# Substitutions in a minibinder against Scarecrow-like protein 28

The target was Scarecrow-like protein 28 from Musaceae.

Target sequence: MATPMGTPVHRLVAYFTESLALRVARLYPHIFTINAPPRRLLDASEEDDATALRLLDLISPIPKFVHFTLNEMLLKAFQGRDRVHVIDLDIKQGLQWPSLLQSLASRPSPPSHVRITGVGESRPDLHATGVRLARIAESLHLPFEFHPVVDRFEDLRLWMLHVKREECVAVSCSLVMHRALHDETGKAFMDLLGLIRSTNPATVVMAEQEAEHNEPEWGRRLARSLNHYAAIFDSLDDVLPQDSHARIKVEELFAKEIRNIVACEGDERIERHESFEGWRRKMMQEGGFTWLGIGEREMLQSRMILRMYSCNKYSIDVQGREGEGGGGGGGGGEEGHGLTLKWLDQPLYTVSAWVPVGVAGSSSPHLGQI

Starting binder: MITEKAKEIFEEIAKQEVKNSGIEIESGTTIEDLDKVADELKKEMPEDEKFLIDDIFKELKEILKK

Co-folded model of the target and the binder:
């Protein structure tokens, strides 16, 4: 039983030690027995995940960096479009969307219709999210429709998403794409990309943790996860007292990821984070997508978010800035391929935007040499 | 990179966490059996991380003695 008492470093080590013990028992069940997972594990309550996510949003710039930067990419894609449709593959409480709705309502020419399709596995949660978003849109005088889809994102079919010809579609993949990699045959990931392509999206926006937890060599995966979660835990020191209950609840959210990364293998290992370089290869070489350039508005937005927090240890790094070998030729300041939030020198999260390869409007092919 | 301070903290916590995990060892298991499992788990690990397995198995051997 992991008891996260003491300092944050002690709690982090306890989570990894617990995870290693679980791995041992899972790999050698003829030698080791753990009777039914003990209720003494800190993550016994799944309904607390929503609370932990709201707490993370309150205490850390990470969720705001992800949500607002992705929203700026969406606003760019929706520029000049009168009817817009966002498909969110894992909407949860929809914390991303109030700011998008407000931004759309504030356009010189607001859209005449906004649709959000939200995917999730809990009908009550989707209903509550839809009611909150509809109320916000009503207060903004923004014509709005919420379409709930109660299903696993791996089981989605196009007809469930209510794609309409007259609407400009964008797909939001916030912290969800890495879970499709659990199927090591690649079929689940390729099916998901095929579904996304079939929506004919103006953009696909993506946020993922900047880590390498899809690594098959478990010792290397362990080393990488230790470094990644140490940086995350360290980043929390600047915003909350080390012994606060809010901090511990947020840490437990990440502890669930640690247990999965360390103790599980095969289809049960779902936390399969990839670096941005890994995502670029998967999207471009295998998926039939190309990147959309990161513009000045996205960069300005992301840096302004960090200024709201009195902390100079966060920074924003631009992925793939080199348009043609560092000359800064074509594309200029808009040739970045992704934005990475860093804590000190450690990358935490990367956001990026993609579009299906289809001809007109495709970005430069200078990245096809990978 | 794991510091010496982190190694000390891990050693301290391994004693508590393995005990609290509720792990039971099958009757008839020997110290040699545990050594073989530990060696197998360490095969793919960087040298500076192998102590993590060693600390855990030190405590598993204590459980076996009971």
């Amino acid at each position: 039983m992991a008891t996260p008492m003491g300092t944050p470093v002690h709690r982090l080590v306890a989570y990894f030690t617990e995870s290693l013990a679980l791995r041992v028992a899972r790999l050698y069940p003829h030698i080791f027995t753990i009777n039914a997972p003990p209720r003494r594990l800190l993550d016994a309550s799944e309904e607390d995940d929503a609370t932990a996510l709201r707490l993370l949003d309150l205490i850390s710039p990470i969720p705001k960096f992800v949500h607002f930067t992705l929203n700026e990419m969406l606003l760019k894609a929706f520029q000049g479009r009168d009817r817009v449709h966002v498909i969110d593959l894992d909407i949860k409480q929809g914390l991303q969307w109030p700011s998008l709705l407000q931004s759309l309502a504030s356009r010189p020419s607001p859209p005449s219709h906004v649709r959000i399709t939200g995917v999730g596995e809990s009908r009550p949660d989707l209903h509550a999210t839809g009611v909150r978003l509809a109320r916000i849109a009503e207060s903004l005088h923004l014509p709005f429709e919420f379409h709930p889809v109660v299903d696993r994102f791996e089981d989605l079919r196009l007809w469930m998403l209510h794609v309409k010809r007259e609407e400009c579609v964008a797909v939001s993949c916030s912290l969800v794409m890495h879970r499709a990699l659990h199927d090591e045959t690649g079929k689940a990931f390729m099916d998901l990309l095929g579904l996304i392509r079939s929506t004919n999206p103006a953009t696909v926006v993506m946020a993922e943790q900047e880590a390498e937890h899809n690594e098959p060599e478990w010792g290397r995966r362990l080393a990488r996860s230790l470094n990644h979660y140490a940086a995350i835990f360290d980043s929390l020191d600047d915003v909350l007292p080390q012994d606060s209950h809010a901090r511990i609840k947020v840490e437990e959210l990440f502890a669930k990821e640690i247990r999965n990364i360390v103790a599980c293998e095969g289809d049960e290992r779902i936390e399969r984070h990839e670096s941005f370089e890994g995502w670029r290869r998967k999207m471009m070489q295998e998926g039939g997508f190309t990147w959309l350039g990161i513009g000045e508005r996205e960069m300005l937005q992301s840096r302004m978010i960090l200024r709201m927090y009195s902390c100079n240890k966060y920074s924003i790094d631009v992925q793939g800035r080199e348009g043609e070998g560092g000359g800064g030729g074509g594309g200029g300041g808009e040739e970045g391929h992704g934005l990475t939030l860093k804590w000190l020198d450690q990358p935490l999260y990367t956001v990026s935007a993609w579009v299906p390869v289809g001809v007109a409007g495709s970005s430069s092919p200078h990245l096809g040499q990978i | 990179m794991i510091t010496e301070k982190a190694k000390e903290i891990f050693e301290e916590i391994a004693k508590q966490e393995v005990k609290n995990s509720g792990i039971e060892i099958e009757s008839g298991t020997t110290i040699e059996d545990l050594d073989k499992v530990a060696d197998e788990l360490k095969k793919e690990m960087p040298e500076d991380e192998k102590f993590l397995i060693d600390d855990i198995f030190k405590e598993l051997k204590e459980i076996l003695k009971k």

All structures and effects on binding were computed, not measured experimentally.

## Step 1: I2T and L34S

Together, I2T and L34S were predicted to impair binding relative to the starting baseline. Binder I2 in helix 1 had rested against target L226, and L34 in helix 2 against target F32. The variant could not be placed reliably, so weaker hydrophobic contact from the smaller, polar side chains was only an inference.

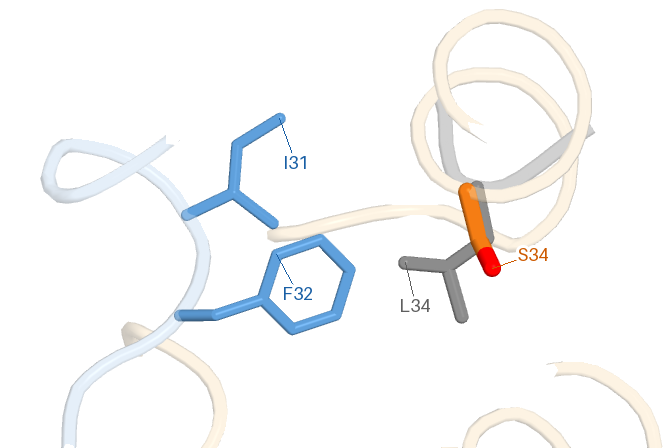
L34S beside target I31 and F32, with the old side chain gray, the new one orange and target residues blue. Only one of the repeated predictions is pictured each time, with dashes for its possible hydrogen bonds; the description keeps to bonds found in a majority of the models.

## Step 2: E24Q and V37Y

E24Q with V37Y gave a predicted loss. On the binder's strand, Q24 kept the backbone hydrogen bond to target T33 and also met target N35. In helix 2, Y37 reached target I31 as well as Y28, but binder F57 left target F32. The larger ring may have disturbed nearby packing.

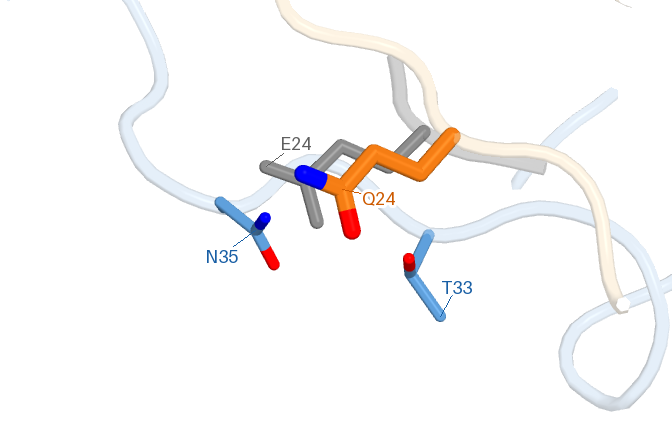
E24Q with target T33 and N35.

## Step 3: F10Y and E26K

F10Y and E26K were predicted to improve binding, and both entered the baseline. In helix 1, Y10 gave up target L20 but stayed against V13 and T17, adding a hydrogen bond to T17. Loop residue K26 retained its backbone bond to target I31, bonded to the backbone of target P29 and lay along target H30 and T33. The added hydroxyl, the long lysine chain or both could have helped.

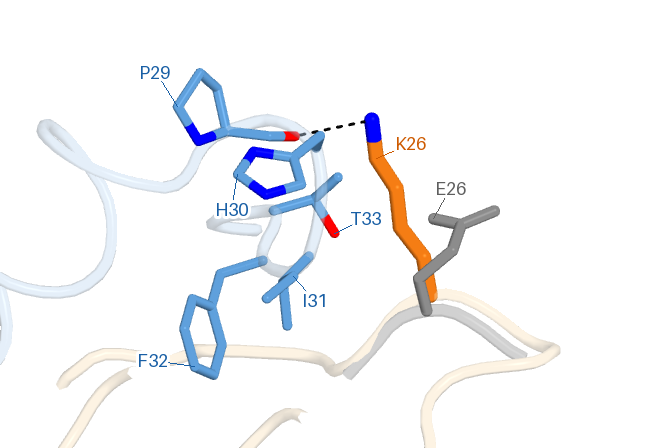
E26K alongside the target stretch from P29 to T33.

## Step 4: I2T and I13Q

A predicted loss followed I2T and I13Q, both in helix 1. T2 let go of target L12 and L226. Binder I13 had covered target H10, V13, A14 and T17, whereas Q13 held only V13, and binder Y10 lost its hydrogen bond. Polar side chains probably suited this largely nonpolar surface poorly.

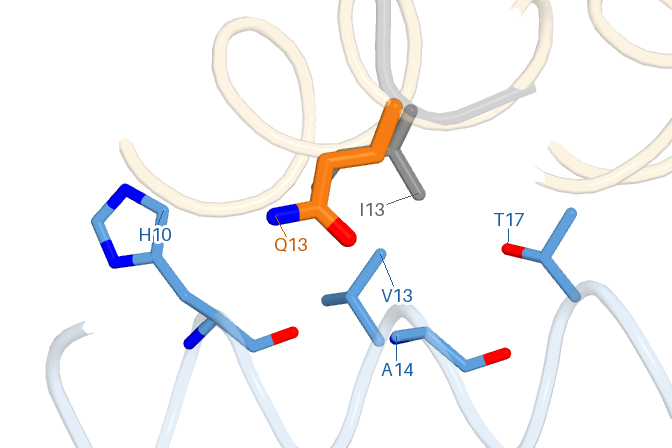
I13Q facing target H10, V13, A14 and T17.

## Step 5: M1R and E17R

The substitutions M1R and E17R were predicted to impair binding. The binder's terminal M1 had only grazed target N227, and R1 found no lasting partner. In helix 1, R17 kept target T17 but lost A14. Added positive charge may have been unfavorable, though the contacts did not establish this.

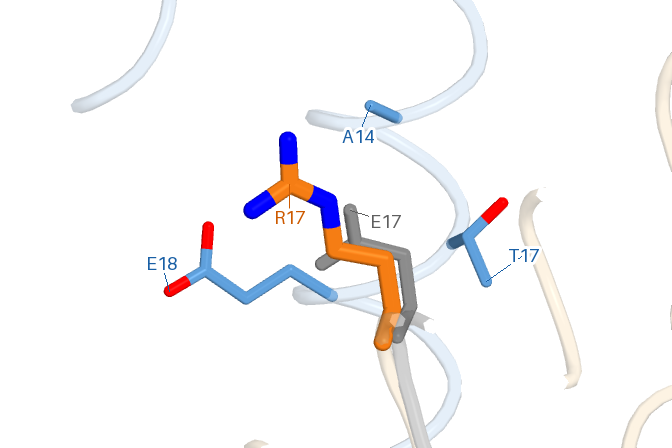
E17R near target A14, T17 and E18.

## Step 6: Y10T and L60R

Combining Y10T with L60R produced a predicted loss. T10 merely brushed target V13 and T17, apparently too short to reproduce tyrosine's hydrogen bond despite its own hydroxyl. In helix 3, charged R60 kept little of leucine's contact with the target F32 ring.

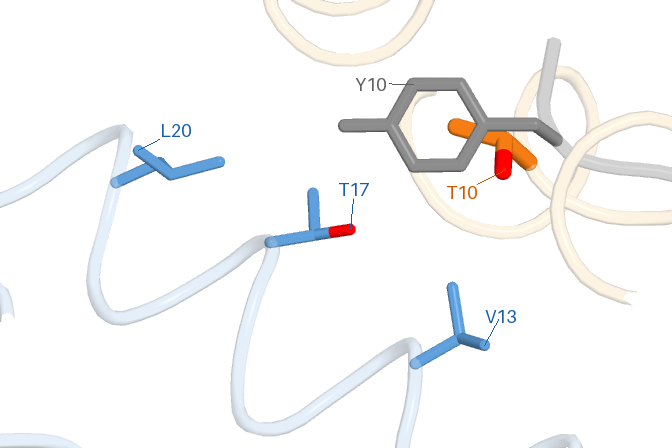
Y10T with target V13, T17 and L20.

## Step 7: I13Q and E44Q

I13Q and E44Q were predicted to impair binding severely. Q13 lost target H10 and T17, binder I2 left target L226, and binder Y10 lost its hydrogen bond. Position 44 in helix 2 remained marginal, near target G219. The resemblance to step 4 cast suspicion on I13Q, although neither step isolated it.

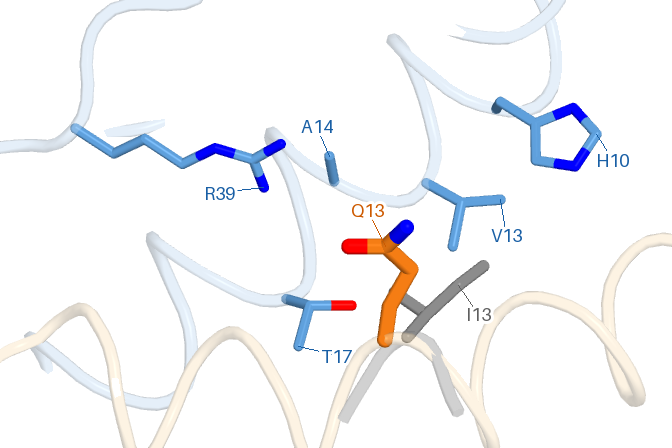
I13Q among target H10, V13, A14, T17 and R39.

## Step 8: Y10Q and E24H

Y10Q with E24H brought a large predicted loss. Q10 exchanged target V13 and T17 for L226, while H24 preserved the hydrogen bonds to target T33 and N35. The binder shifted, moving I2 to another patch and drawing I9 and I13 off target H10. The aromatic ring at position 10 may have helped seat helix 1.

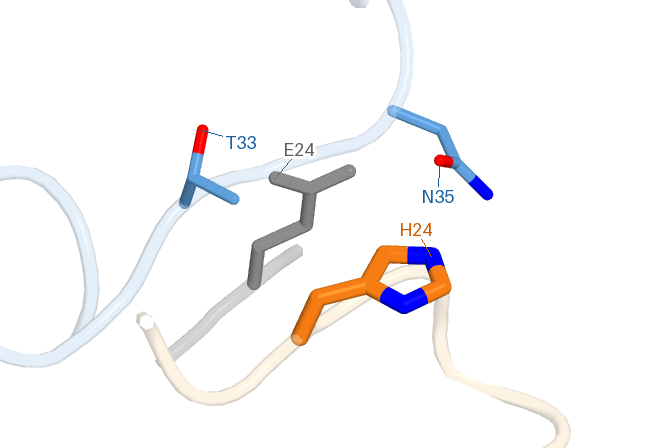
E24H beside target T33 and N35.

## Step 9: V37I and L41Y

In helix 2, V37I and L41Y were predicted to impair binding strongly. Both positions still met target Y28, and Y41 additionally reached target R23, V24, L27 and W218. These wider contacts did not explain the loss, although crowding from the extra bulk was one possibility.

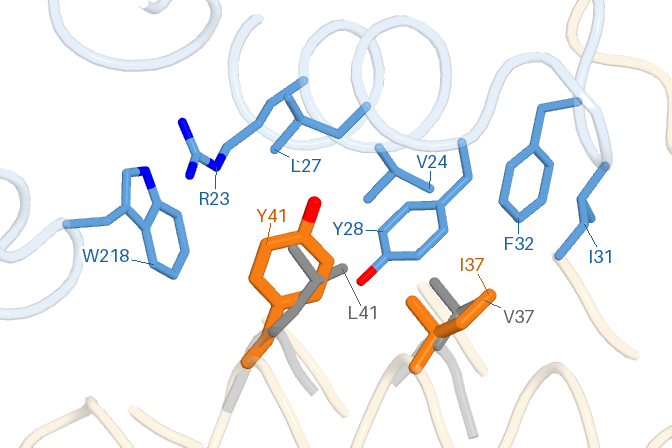
L41Y and V37I amid target R23, V24, L27, Y28 and W218.

## Step 10: A14Q and I56F

A14Q and I56F left predicted binding essentially unchanged and were not kept. In helix 1, Q14 lost alanine's faint contact with target T17. In helix 3, F56 stayed on target L20 and traded T17 for A21. The binder moved, and a new salt bridge from its K5 to target D234 perhaps offset helix 1 contacts lost at target H10, V13 and L226.

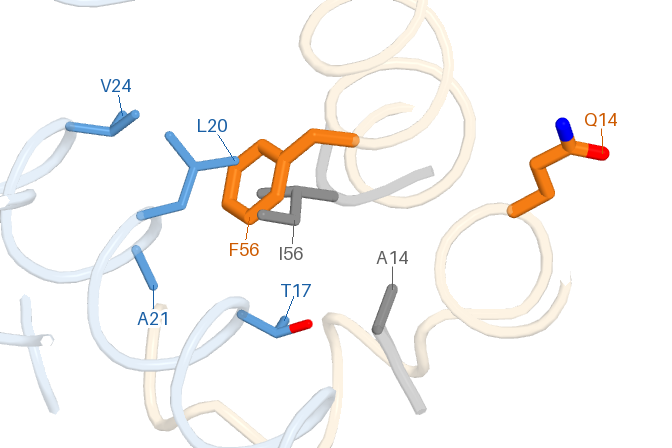
I56F and A14Q with target T17, L20, A21 and V24.

## Step 11: I13L and V37A

Pairing I13L with V37A led to a predicted loss. A37 still touched target Y28, but binder L13 and Y10 both lost target T17, and binder I2 lost target L226. Since leucine is also hydrophobic, isoleucine's branching may have mattered, though the smaller A37 could have contributed.

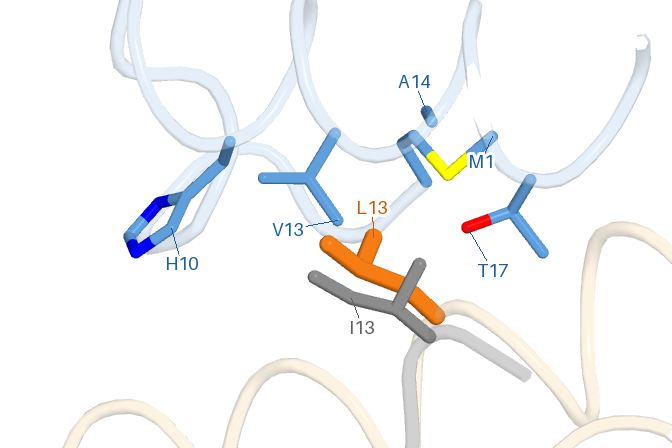
I13L near target H10, V13, A14 and T17.

## Step 12: G22S and E24Q

G22S and E24Q were predicted to impair binding greatly. Both positions kept their hydrogen bonds, and loop residue S22 added one to the backbone of target A36. However, binder Y10 lost its bond to target T17, and binder I56 also left that residue. Glycine may have allowed a backbone shape that serine strained, but E24Q had also featured in an earlier loss.

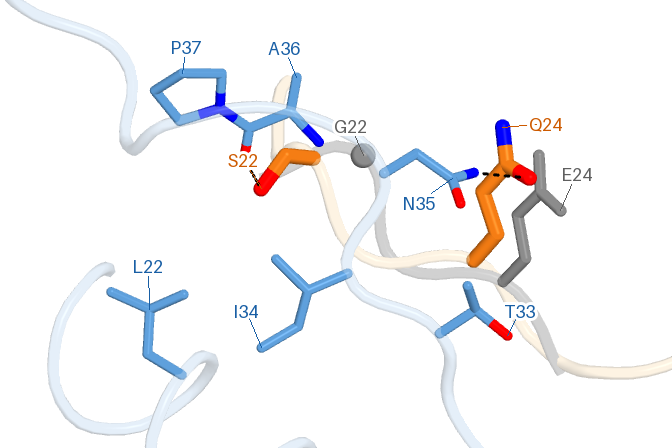
E24Q and G22S along the target stretch from T33 to P37.

## Step 13: E44Q and I53Y

E44Q with I53Y yielded a predicted gain and became the baseline. In helix 3, I53 had only skimmed target L20 and W218. Y53 settled against target L20, V24 and W218 and hydrogen-bonded to the L20 backbone, plausibly filling spare room. Q44 gained a backbone bond to target G219. E44Q had accompanied a loss in step 7, so tyrosine seemed the likelier contributor, without being tested alone.

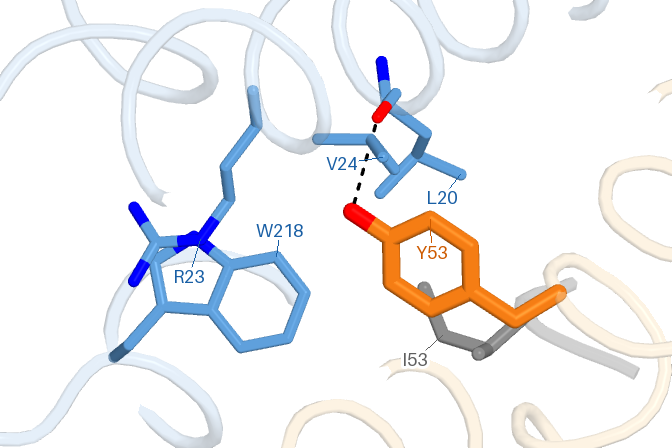
I53Y with target L20, R23, V24 and W218.

## Step 14: I9L and P46E

I9L and P46E were predicted to improve binding and were carried forward. In helix 1, L9 met target H10 just as isoleucine had. Loop residue E46 gave up proline's contact with target G219 and only brushed target A223. Binder E49 gained target L226, while binder I13 left target T17 and Q44 lost its backbone bond. These mixed changes offered no clear explanation.

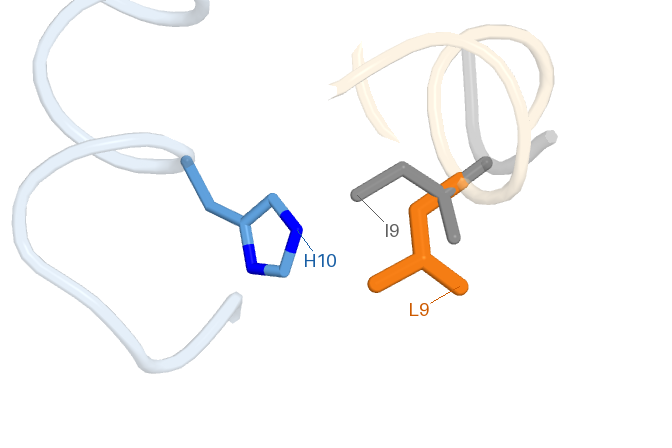
I9L next to target H10.

## Step 15: E12Q and M45F

A large predicted loss came with E12Q and M45F. Position 12 in helix 1 had no persistent target partner in either form, and loop residue F45 met target W218 and L222 as methionine had. Despite new contacts elsewhere, binder I2 left target V13 and L226, and binder Y10 lost its hydrogen bond. The rigid ring may have fitted less easily than flexible methionine.

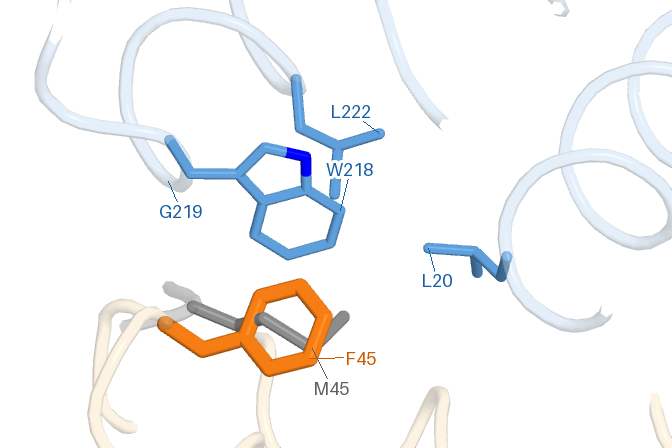
M45F beside target L20, W218, G219 and L222.

## The design with I9L, F10Y, E26K, E44Q, P46E and I53Y

The baseline from step 14 was the best design, with a large predicted gain over the start.

Final binder: MITEKAKELYEEIAKQEVKNSGIEIKSGTTIEDLDKVADELKKQMEEDEKFLYDDIFKELKEILKK

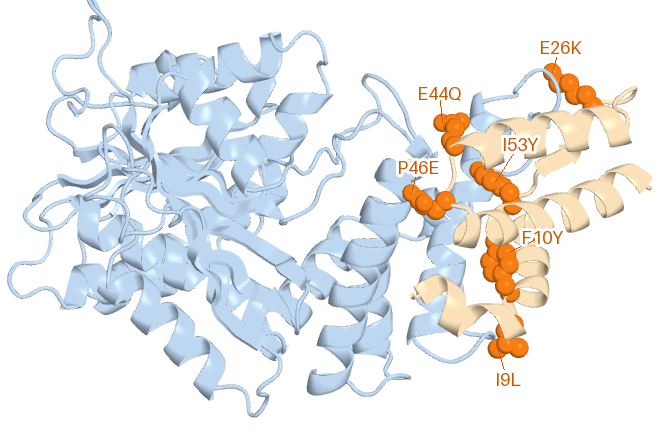
The whole final complex, with the target pale blue, the binder pale orange and side chains that differ from the start as orange spheres.

## What the predictions favored

Along helix 1, the predictions favored hydrophobic I2 against target L12, V13, L226 and A230, L9 against target H10, and I13 across target H10, V13 and A14. Binder Y10 supplied both a ring and a hydrogen bond to target T17, a bond missing from many poorer variants. Acidic E17 formed a salt bridge with target R40 in the final model.

Binder G22, E24 and K26 made backbone bonds to target N35, T33 and I31, while nonpolar I23, I25, L34 and L60 surrounded target F32. Aliphatic V37 and L41 suited target Y28, flexible M45 suited target W218 and L222, and aromatic Y53 spanned target L20, V24 and W218.

Because substitutions came in pairs, individual preferences remained inferences. The predictions argued against polar replacements at binder positions 2, 13, 34 and 60, removing the ring at 10, reversing the charge at 17, altering G22 or E24, and adding bulk at 37, 41 or 45. Extra local contacts often failed to improve predicted binding, especially when helix 1 lost its own.